Mutations in a minibinder against a DoxX family membrane protein

The target was a DoxX family membrane protein.

Target sequence: MPRSRLLLAGFFLSAGIAHLTFLKKFFESIVPGWVPGGPAKVNTAAGVAEFAGGALVLVPGAERYARPYLIALLLGVFPANIQMAVAPDTMPGARGVPRALLWARLPLQVLPILWVRSALRSDDA

Starting binder sequence: GPYLEVLLFAATALYKAAKDDPELQEEIEEVIEKIKKNDDDDDETVTEIGSQLFGIYAKLVNR

A model of the two together, with the target as the first chain:
């Protein structure tokens, strides 16, 4: 297995575990109020989805499923990240974060998307 | 519960990835048995199993 895939799996596995364990309260604090289900359920679902995505990267031959799945996850968190940058007062977890950092991380989201695309590239026939 | 089912999937994926490492596969089998013995997704059980699986992943990467 290529090292880039192993590292990508580690990125999503660690993010998933962090949602469920030592960063649980932080991730719950940045769930937007308009998301149905509430902070605890939404954070748990995100953590499970990310952990599953990381594990899927480890399955040989699953690239055609893992690639769109992980890109969808990364794009799916974008509305919450936008709200943190635009209206940090609406999210307790954005309190005290410099606004420049909240805005800067929006374009930085391109980096993990590119990583997913390159690491999970299917071989052409 | 559903969290333990996700962790079982992850353990199975790690088992396949560790095909050439019988000692690591044995560690994974022990975690799989631990998952199967637990019925609920209490936070401490999920944390312990997830941490064990991540530790196994780290060994796989460092080989």
């Amino acid at each position: 297995m290529p090292r880039s895939r192993l590292l990508l799996a580690g990125f999503f596995l660690s993010a998933g575990i962090a949602h469920l364990t030592f960063l649980k309260k932080f991730f719950e604090s940045i769930v937007p109020g308009w998301v149905p289900g509430g902070p605890a359920k939404v954070n748990t679902a995100a953590g499970v989805a990310e952990f599953a995505g990381g594990a899927l990267v480890l399955v040989p031959g699953a690239e055609r499923y893992a690639r769109p799945y992980l890109i969808a996850l990364l794009l799916g968190v974008f509305p919450a990240n936008i709200q943190m940058a635009v209206a940090p007062d609406t999210m307790p977890g954005a309190r005290g974060v410099p606004r420049a950092l909240l805005w800067a991380r929006l374009p930085l989201q391109v980096l993990p998307i590119l990583w997913v695309r390159s690491a999970l590239r299917s071989d052409d026939a | 519960g559903p969290y333990l089912e996700v962790l079982l999937f992850a353990a199975t994926a790690l088992y396949k990835a560790a095909k050439d490492d019988p000692e690591l596969q044995e560690e994974i089998e022990e975690v799989i048995e631990k998952i199967k013995k637990n019925d609920d997704d209490d936070d401490e059980t999920v944390t312990e199993i997830g941490s064990q699986l991540f530790g196994i992943y780290a060994k796989l990467v460092n080989r």

All structures and effects described here were computed from models of the binding interface, and none was measured.

The first design carried Tyr3Phe, near the start of binder helix 1, and was predicted to improve binding. Tyr3 had rested on target Thr44 and Val48, while Phe3 lay against Lys41, Thr44 and Ala45. Binder Leu7 also gained contact with target Val48, and binder Ala10 with target Ala52. Removing the hydroxyl may have let the helix settle more closely on this largely nonpolar surface. The design became the running best.

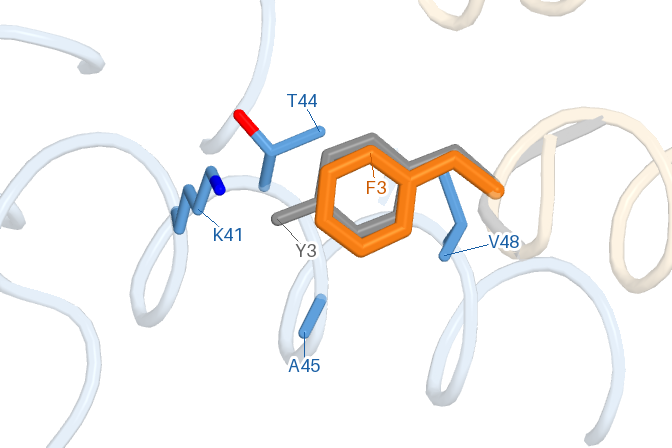
Tyr3Phe near target Lys41, Thr44, Ala45 and Val48, with the old binder laid onto the new pose, the old side chain in gray, the new one in orange and target residues in blue. Here and below, any dashes link polar atoms that lie close in one sampled model; the discussion ignores those that don't recur across predictions.

Val46Ile, in binder helix 3, left predicted binding essentially unchanged. Valine had only grazed target Leu20, Thr44 and Val48, and the slightly larger isoleucine made firmer contact with Leu20 and Thr44. The closer fit brought no evident benefit, and Val46 was retained.

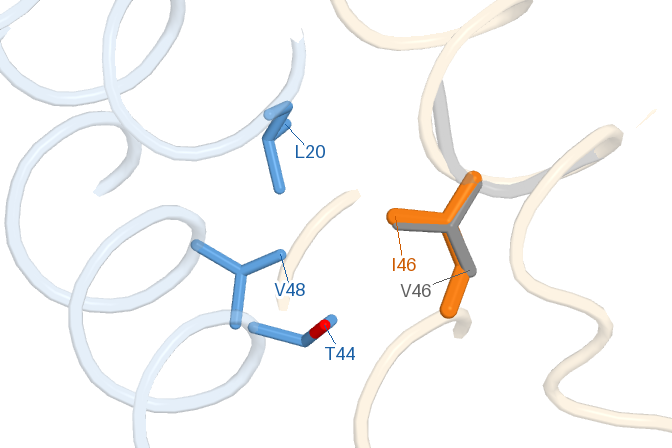
Val46Ile beside target Leu20, Thr44 and Val48.

Gly50Met, one turn farther along helix 3, was predicted to strengthen binding. Glycine, lacking a side chain, had made only marginal contact with target Ile17 and Phe51. Methionine packed against both and against Gly16. Binder Leu7 picked up contact with target Phe51, while binder Thr47 lost target Leu20 and binder Phe54 lost Phe51. The flexible, nonpolar side chain probably filled a hydrophobic space that glycine had left empty, and methionine also favors a helix more than glycine does. This design became the running best.

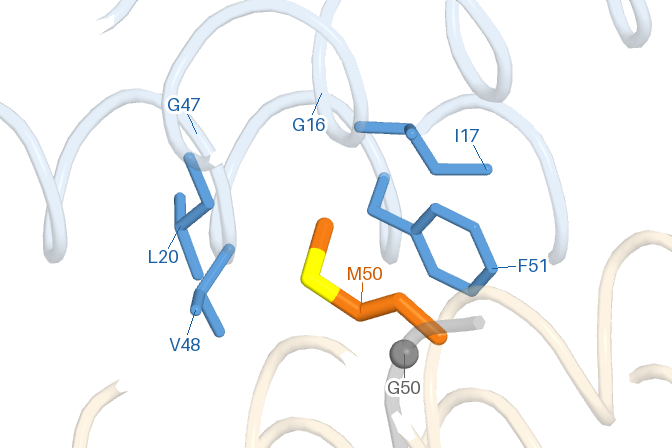
Gly50Met among target Gly16, Ile17, Leu20, Gly47, Val48 and Phe51.

With Phe3Pro in helix 1, computed binding went up. In the running best, Phe3 had covered target Lys41, Thr44, Ala45 and Val48, whereas proline touched only Thr44. In helix 3, binder Asp43 gained a hydrogen bond to that same threonine. Proline is usually tolerated in the first turn of a helix, and its compact ring may have allowed a better approach to the target, although the contacts alone did not clearly explain the gain. Pro3 was carried forward together with Met50.

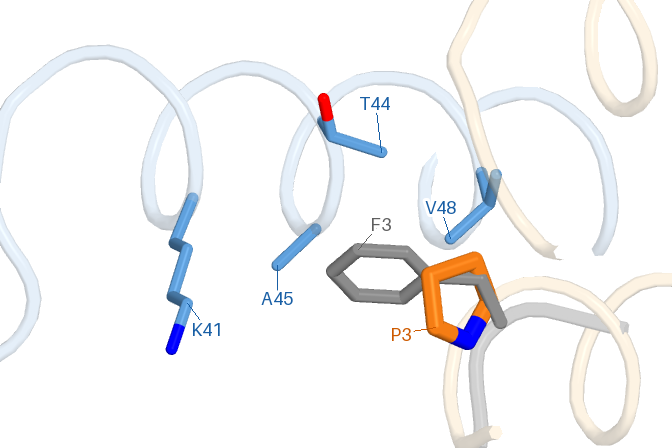
Phe3Pro near target Lys41, Thr44, Ala45 and Val48.

Lys16Arg, toward the far end of helix 1, made no appreciable difference to predicted binding. Both side chains leaned on target Val59. Each offers a long aliphatic stem ending in a positive charge, so they probably served equally well beside a nonpolar residue. The running best kept Lys16.

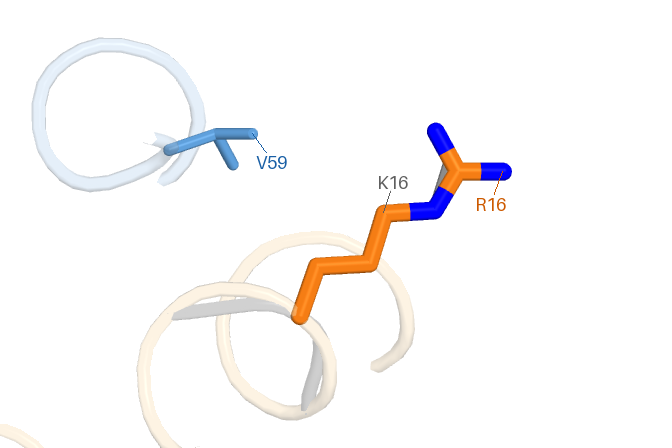
Lys16Arg next to target Val59.

The design with Met50Arg in helix 3 was expected to be a much weaker binder. Methionine had sat against target Gly16, Ile17 and Phe51, but with arginine the complex could not be modelled reliably, so no new contacts could be assigned. A likely cause was the cost of burying a charge in a nonpolar site. The mutation was discarded.

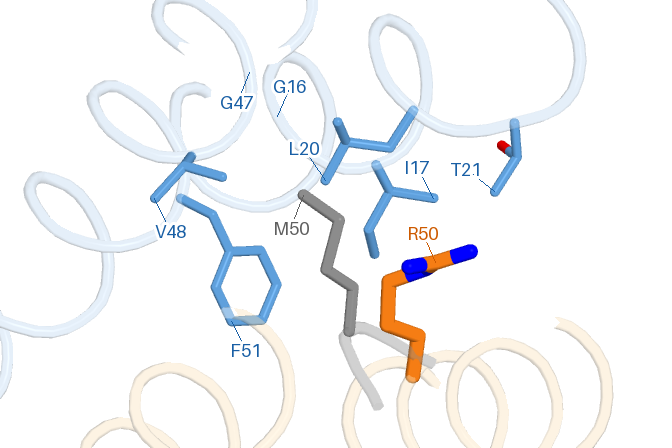
Met50Arg with nearby target residues including Gly16, Ile17, Leu20 and Phe51.

Tyr57Ile, late in helix 3, was predicted to impair binding severely. Tyrosine had formed hydrogen bonds to the backbone of target Leu6 and Gly10 and had packed against Gly10, Leu13 and Leu58. The isoleucine design had no dependable binding position. Isoleucine has neither a hydrogen-bonding group nor a flat ring to lay over the surface that a glycine leaves open, and either loss could have mattered. Tyr57 stayed.

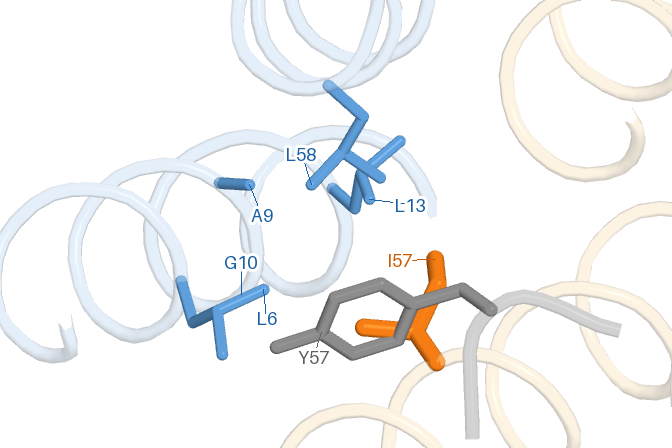
Tyr57Ile near target Leu6, Ala9, Gly10, Leu13 and Leu58.

Met50Asn sharply reduced predicted binding. As with arginine, the methionine contacts with target Gly16, Ile17 and Phe51 gave way to an uncertain placement of the binder. Asparagine is short and neutral, so excess length or charge could not account for both results. Since even glycine had allowed a defined complex, the shared problem was probably a polar group in hydrophobic surroundings. Met50 was retained.

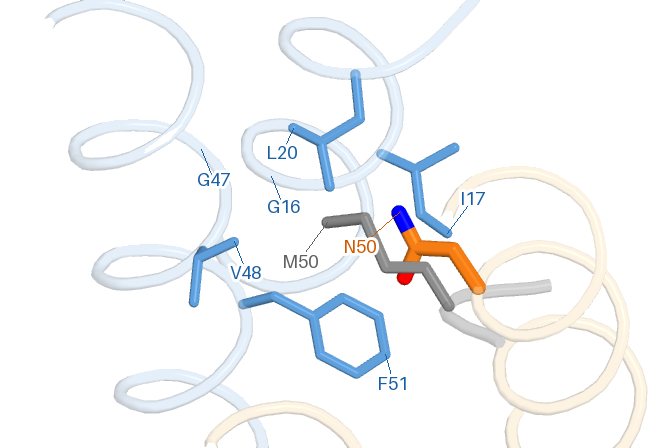
Met50Asn among target Gly16, Ile17, Leu20, Gly47, Val48 and Phe51.

After Ala13Leu, in the middle of helix 1, computed binding stayed about level. Alanine had touched only target Ala55, and leucine extended this to Leu56 and Val59. Binder Leu14 gained contact with target Ala55 and binder Met50 with target Val48, but binder Phe9 lost its hold on target Ala52 and Leu56. The larger residue appeared to trade one set of contacts for another, and it was not adopted.

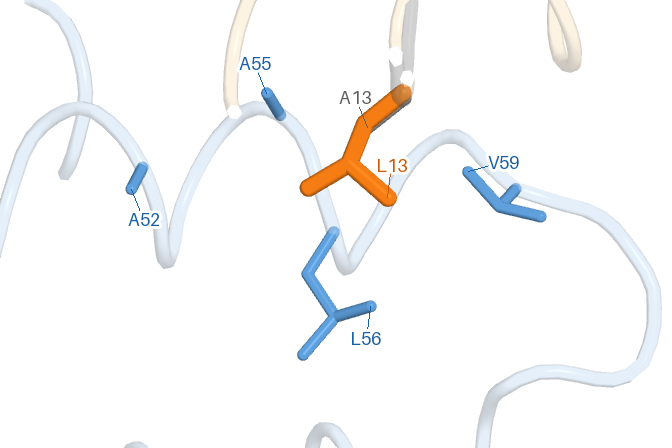
Ala13Leu facing target Ala52, Ala55, Leu56 and Val59.

Ala13Val, at the same site, was predicted to weaken binding. Like leucine, valine reached past target Ala55 to Leu56 and Val59. Binder Leu14 again gained target Ala55, and binder Phe9 lost target Leu56. These similar contacts did not explain why valine fared worse. One possibility was its branching next to the backbone, which suits a helix less well than alanine or leucine. The running best kept Ala13.

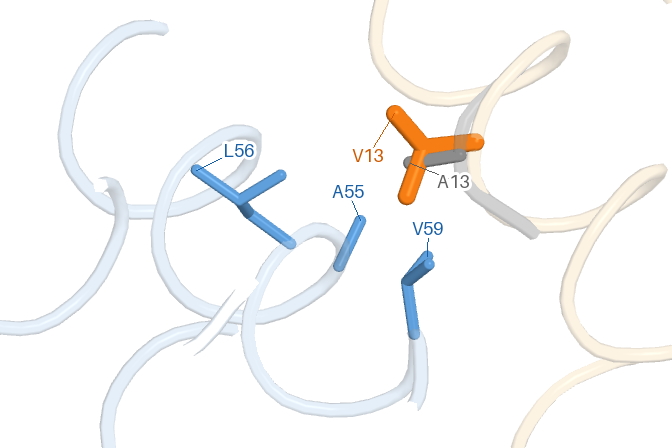
Ala13Val facing target Ala55, Leu56 and Val59.

With Tyr57Val in helix 3, computed binding went down steeply. The binder shifted on the target, and valine lay against target Ala55 and Val59, without the tyrosine's hydrogen bonds to Leu6 and Gly10. In helix 1, binder Pro3, Val6 and Phe9 gained contacts with target Ala45, Ala49 and Tyr69, respectively. Binder Leu7 and Ala10 lost target Phe51, and Phe9 lost target Ala52. The rearrangement suggested that tyrosine helped fix the position of the whole binder. The mutation was not kept.

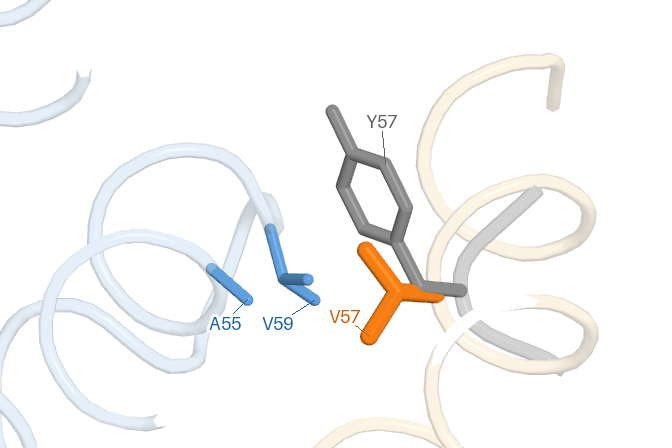
Tyr57Val near target Ala55 and Val59, with the old binder laid onto the new pose.

Tyr57His was also expected to give a far weaker binder. Histidine preserved the hydrogen bonds to the backbone of target Leu6 and Gly10 and packed on Leu6, Ala9, Gly10 and Leu13, but it no longer reached Leu58. Helix 1 changed partners as well: binder Pro3, Leu7 and Phe9 lost target Thr44, Val48 and Ala52, respectively, while binder Val6 gained Ala52 and Phe9 gained Ala55 and Val59. Hydrogen bonding alone thus seemed insufficient. Taken together, the three substitutions pointed to a need for tyrosine's longer reach and broad ring, and Tyr57 remained.

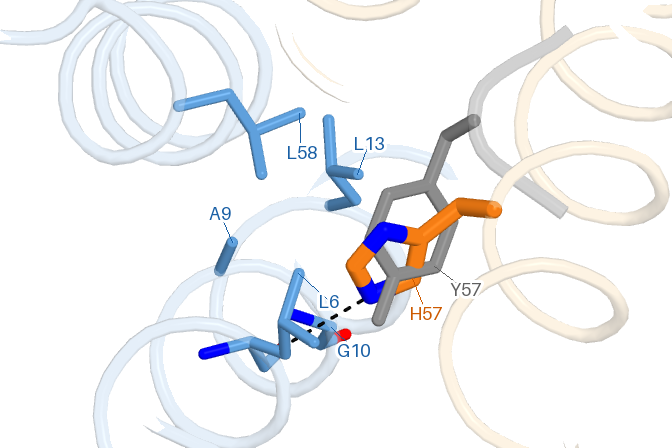
Tyr57His near target Leu6, Ala9, Gly10, Leu13 and Leu58.

Leu14Trp, in helix 1, left predicted binding much as it was. Leucine had only brushed target Ala55 and Leu58, whereas tryptophan packed on both and formed a hydrogen bond to the Ala55 backbone. Binder Met50 gained target Val48, but binder Phe9 lost target Ala52 and Leu56, and binder Ala10 lost target Phe51. As with Ala13Leu, added bulk seemed to win local contacts at the expense of those earlier in the helix. Leu14 was retained.

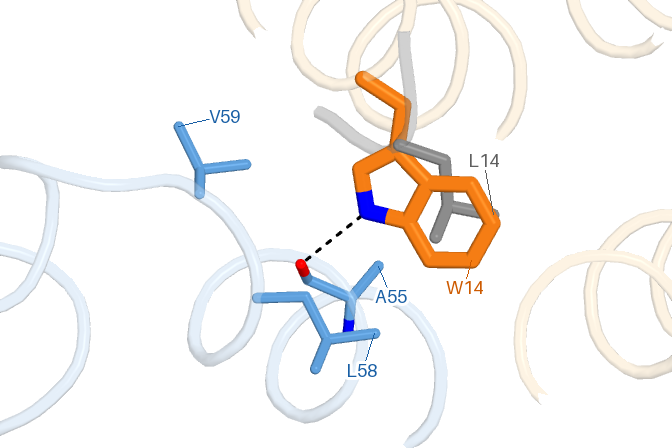
Leu14Trp beside target Ala55, Leu58 and Val59.

Asn38Ser, in a binder loop, had no clear effect on computed binding. Neither residue made a consistent contact with the target, so a neutral result was reasonable for this exchange of small polar side chains. The running best was unchanged.

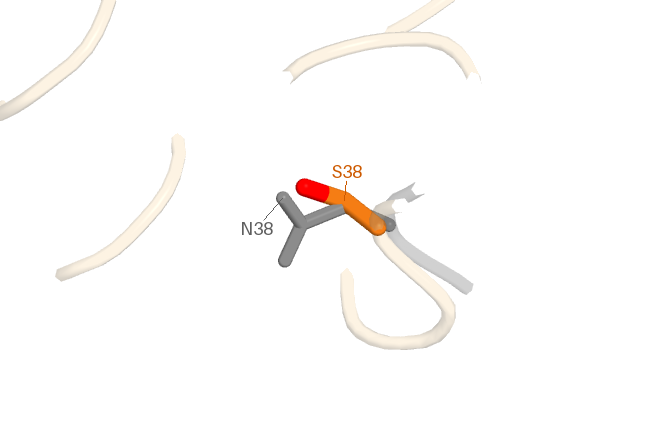
Asn38Ser, with no target residue close enough to be drawn.

Leu53Arg, in helix 3, was predicted to weaken binding greatly. Leucine had packed against target Phe51, which also contacted binder Leu7, Ala10 and Met50. With arginine, no trustworthy arrangement of the complex emerged. A charge probably disrupted this hydrophobic cluster, much as was inferred at position 50, and the mutation was discarded.

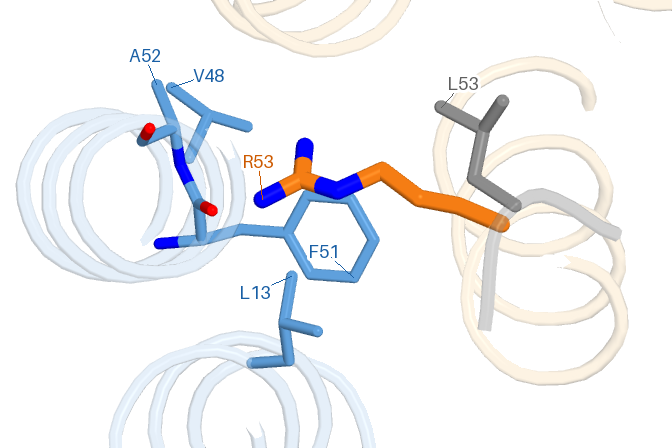
Leu53Arg near target Leu13, Val48, Phe51 and Ala52, with the variant laid onto the earlier design's pose.

With Asp43Val, early in helix 3, predicted binding was effectively unchanged. Aspartate had formed a salt bridge with target Lys24 and a hydrogen bond to Thr44, but it also lay near the like charge of Glu28. Valine replaced these interactions with packing against Leu20 and Lys24. Nonpolar contact and relief from repulsion may have offset the lost polar bonds. Asp43 was kept.

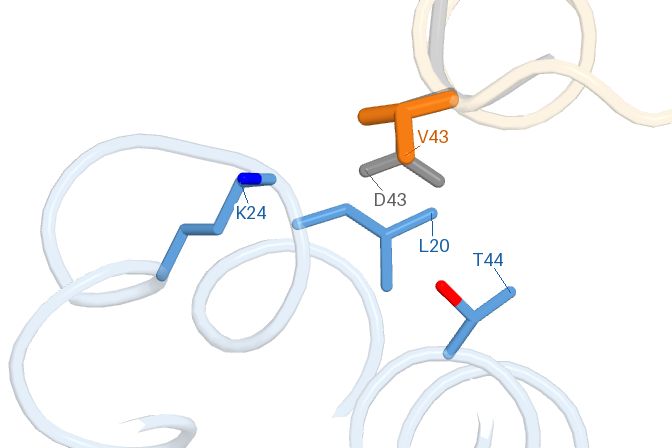
Asp43Val near target Leu20, Lys24 and Thr44.

The best design overall was the one obtained with Phe3Pro, which differed from the start by Tyr3Pro + Gly50Met. It was predicted to bind far more strongly than the starting design, and its interface was modelled with confidence.

Final binder sequence: GPPLEVLLFAATALYKAAKDDPELQEEIEEVIEKIKKNDDDDDETVTEIMSQLFGIYAKLVNR

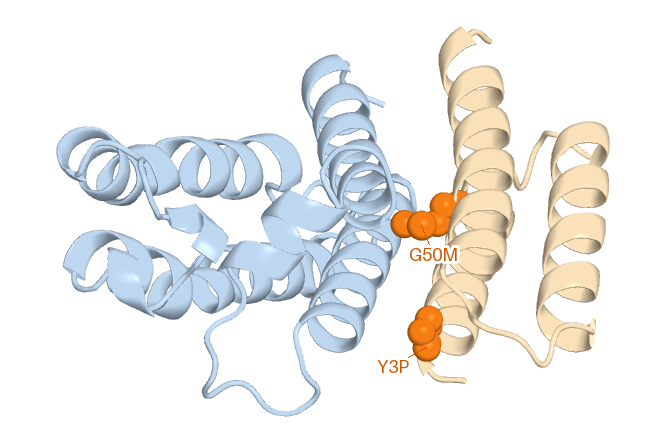
The whole final complex, with the target in pale blue, the binder in pale orange and the side chains that differ from the start as orange spheres.

The predictions favored a binder that covered the target's mostly hydrophobic helical surface with helices 1 and 3. The most sensitive positions tested were in helix 3. Position 50 favored a flexible, nonpolar methionine against target Gly16, Ile17 and Phe51, and position 53 favored leucine over arginine beside Phe51. Position 57 favored tyrosine, which both bonded to the backbone of target Leu6 and Gly10 and spanned Leu13 and Leu58. Binder Val46 and Phe54 added nonpolar contacts along the same helix.

In helix 1, the predictions favored proline over either aromatic residue at position 3, and alanine was sufficient at position 13. Binder Val6, Leu7, Phe9 and Ala10 were never mutated, but together they covered target Val48, Phe51, Ala52 and Leu56. Positions 14, 16, 38, 43 and 46 accepted the substitutions tried without predicted gain, and extra bulk at 13 or 14 merely redistributed contacts. The changes disfavored by the predictions were polar or charged side chains at 50, arginine at 53, valine at 13, and the replacement of Tyr57 by a smaller residue, even one that kept its hydrogen bonds.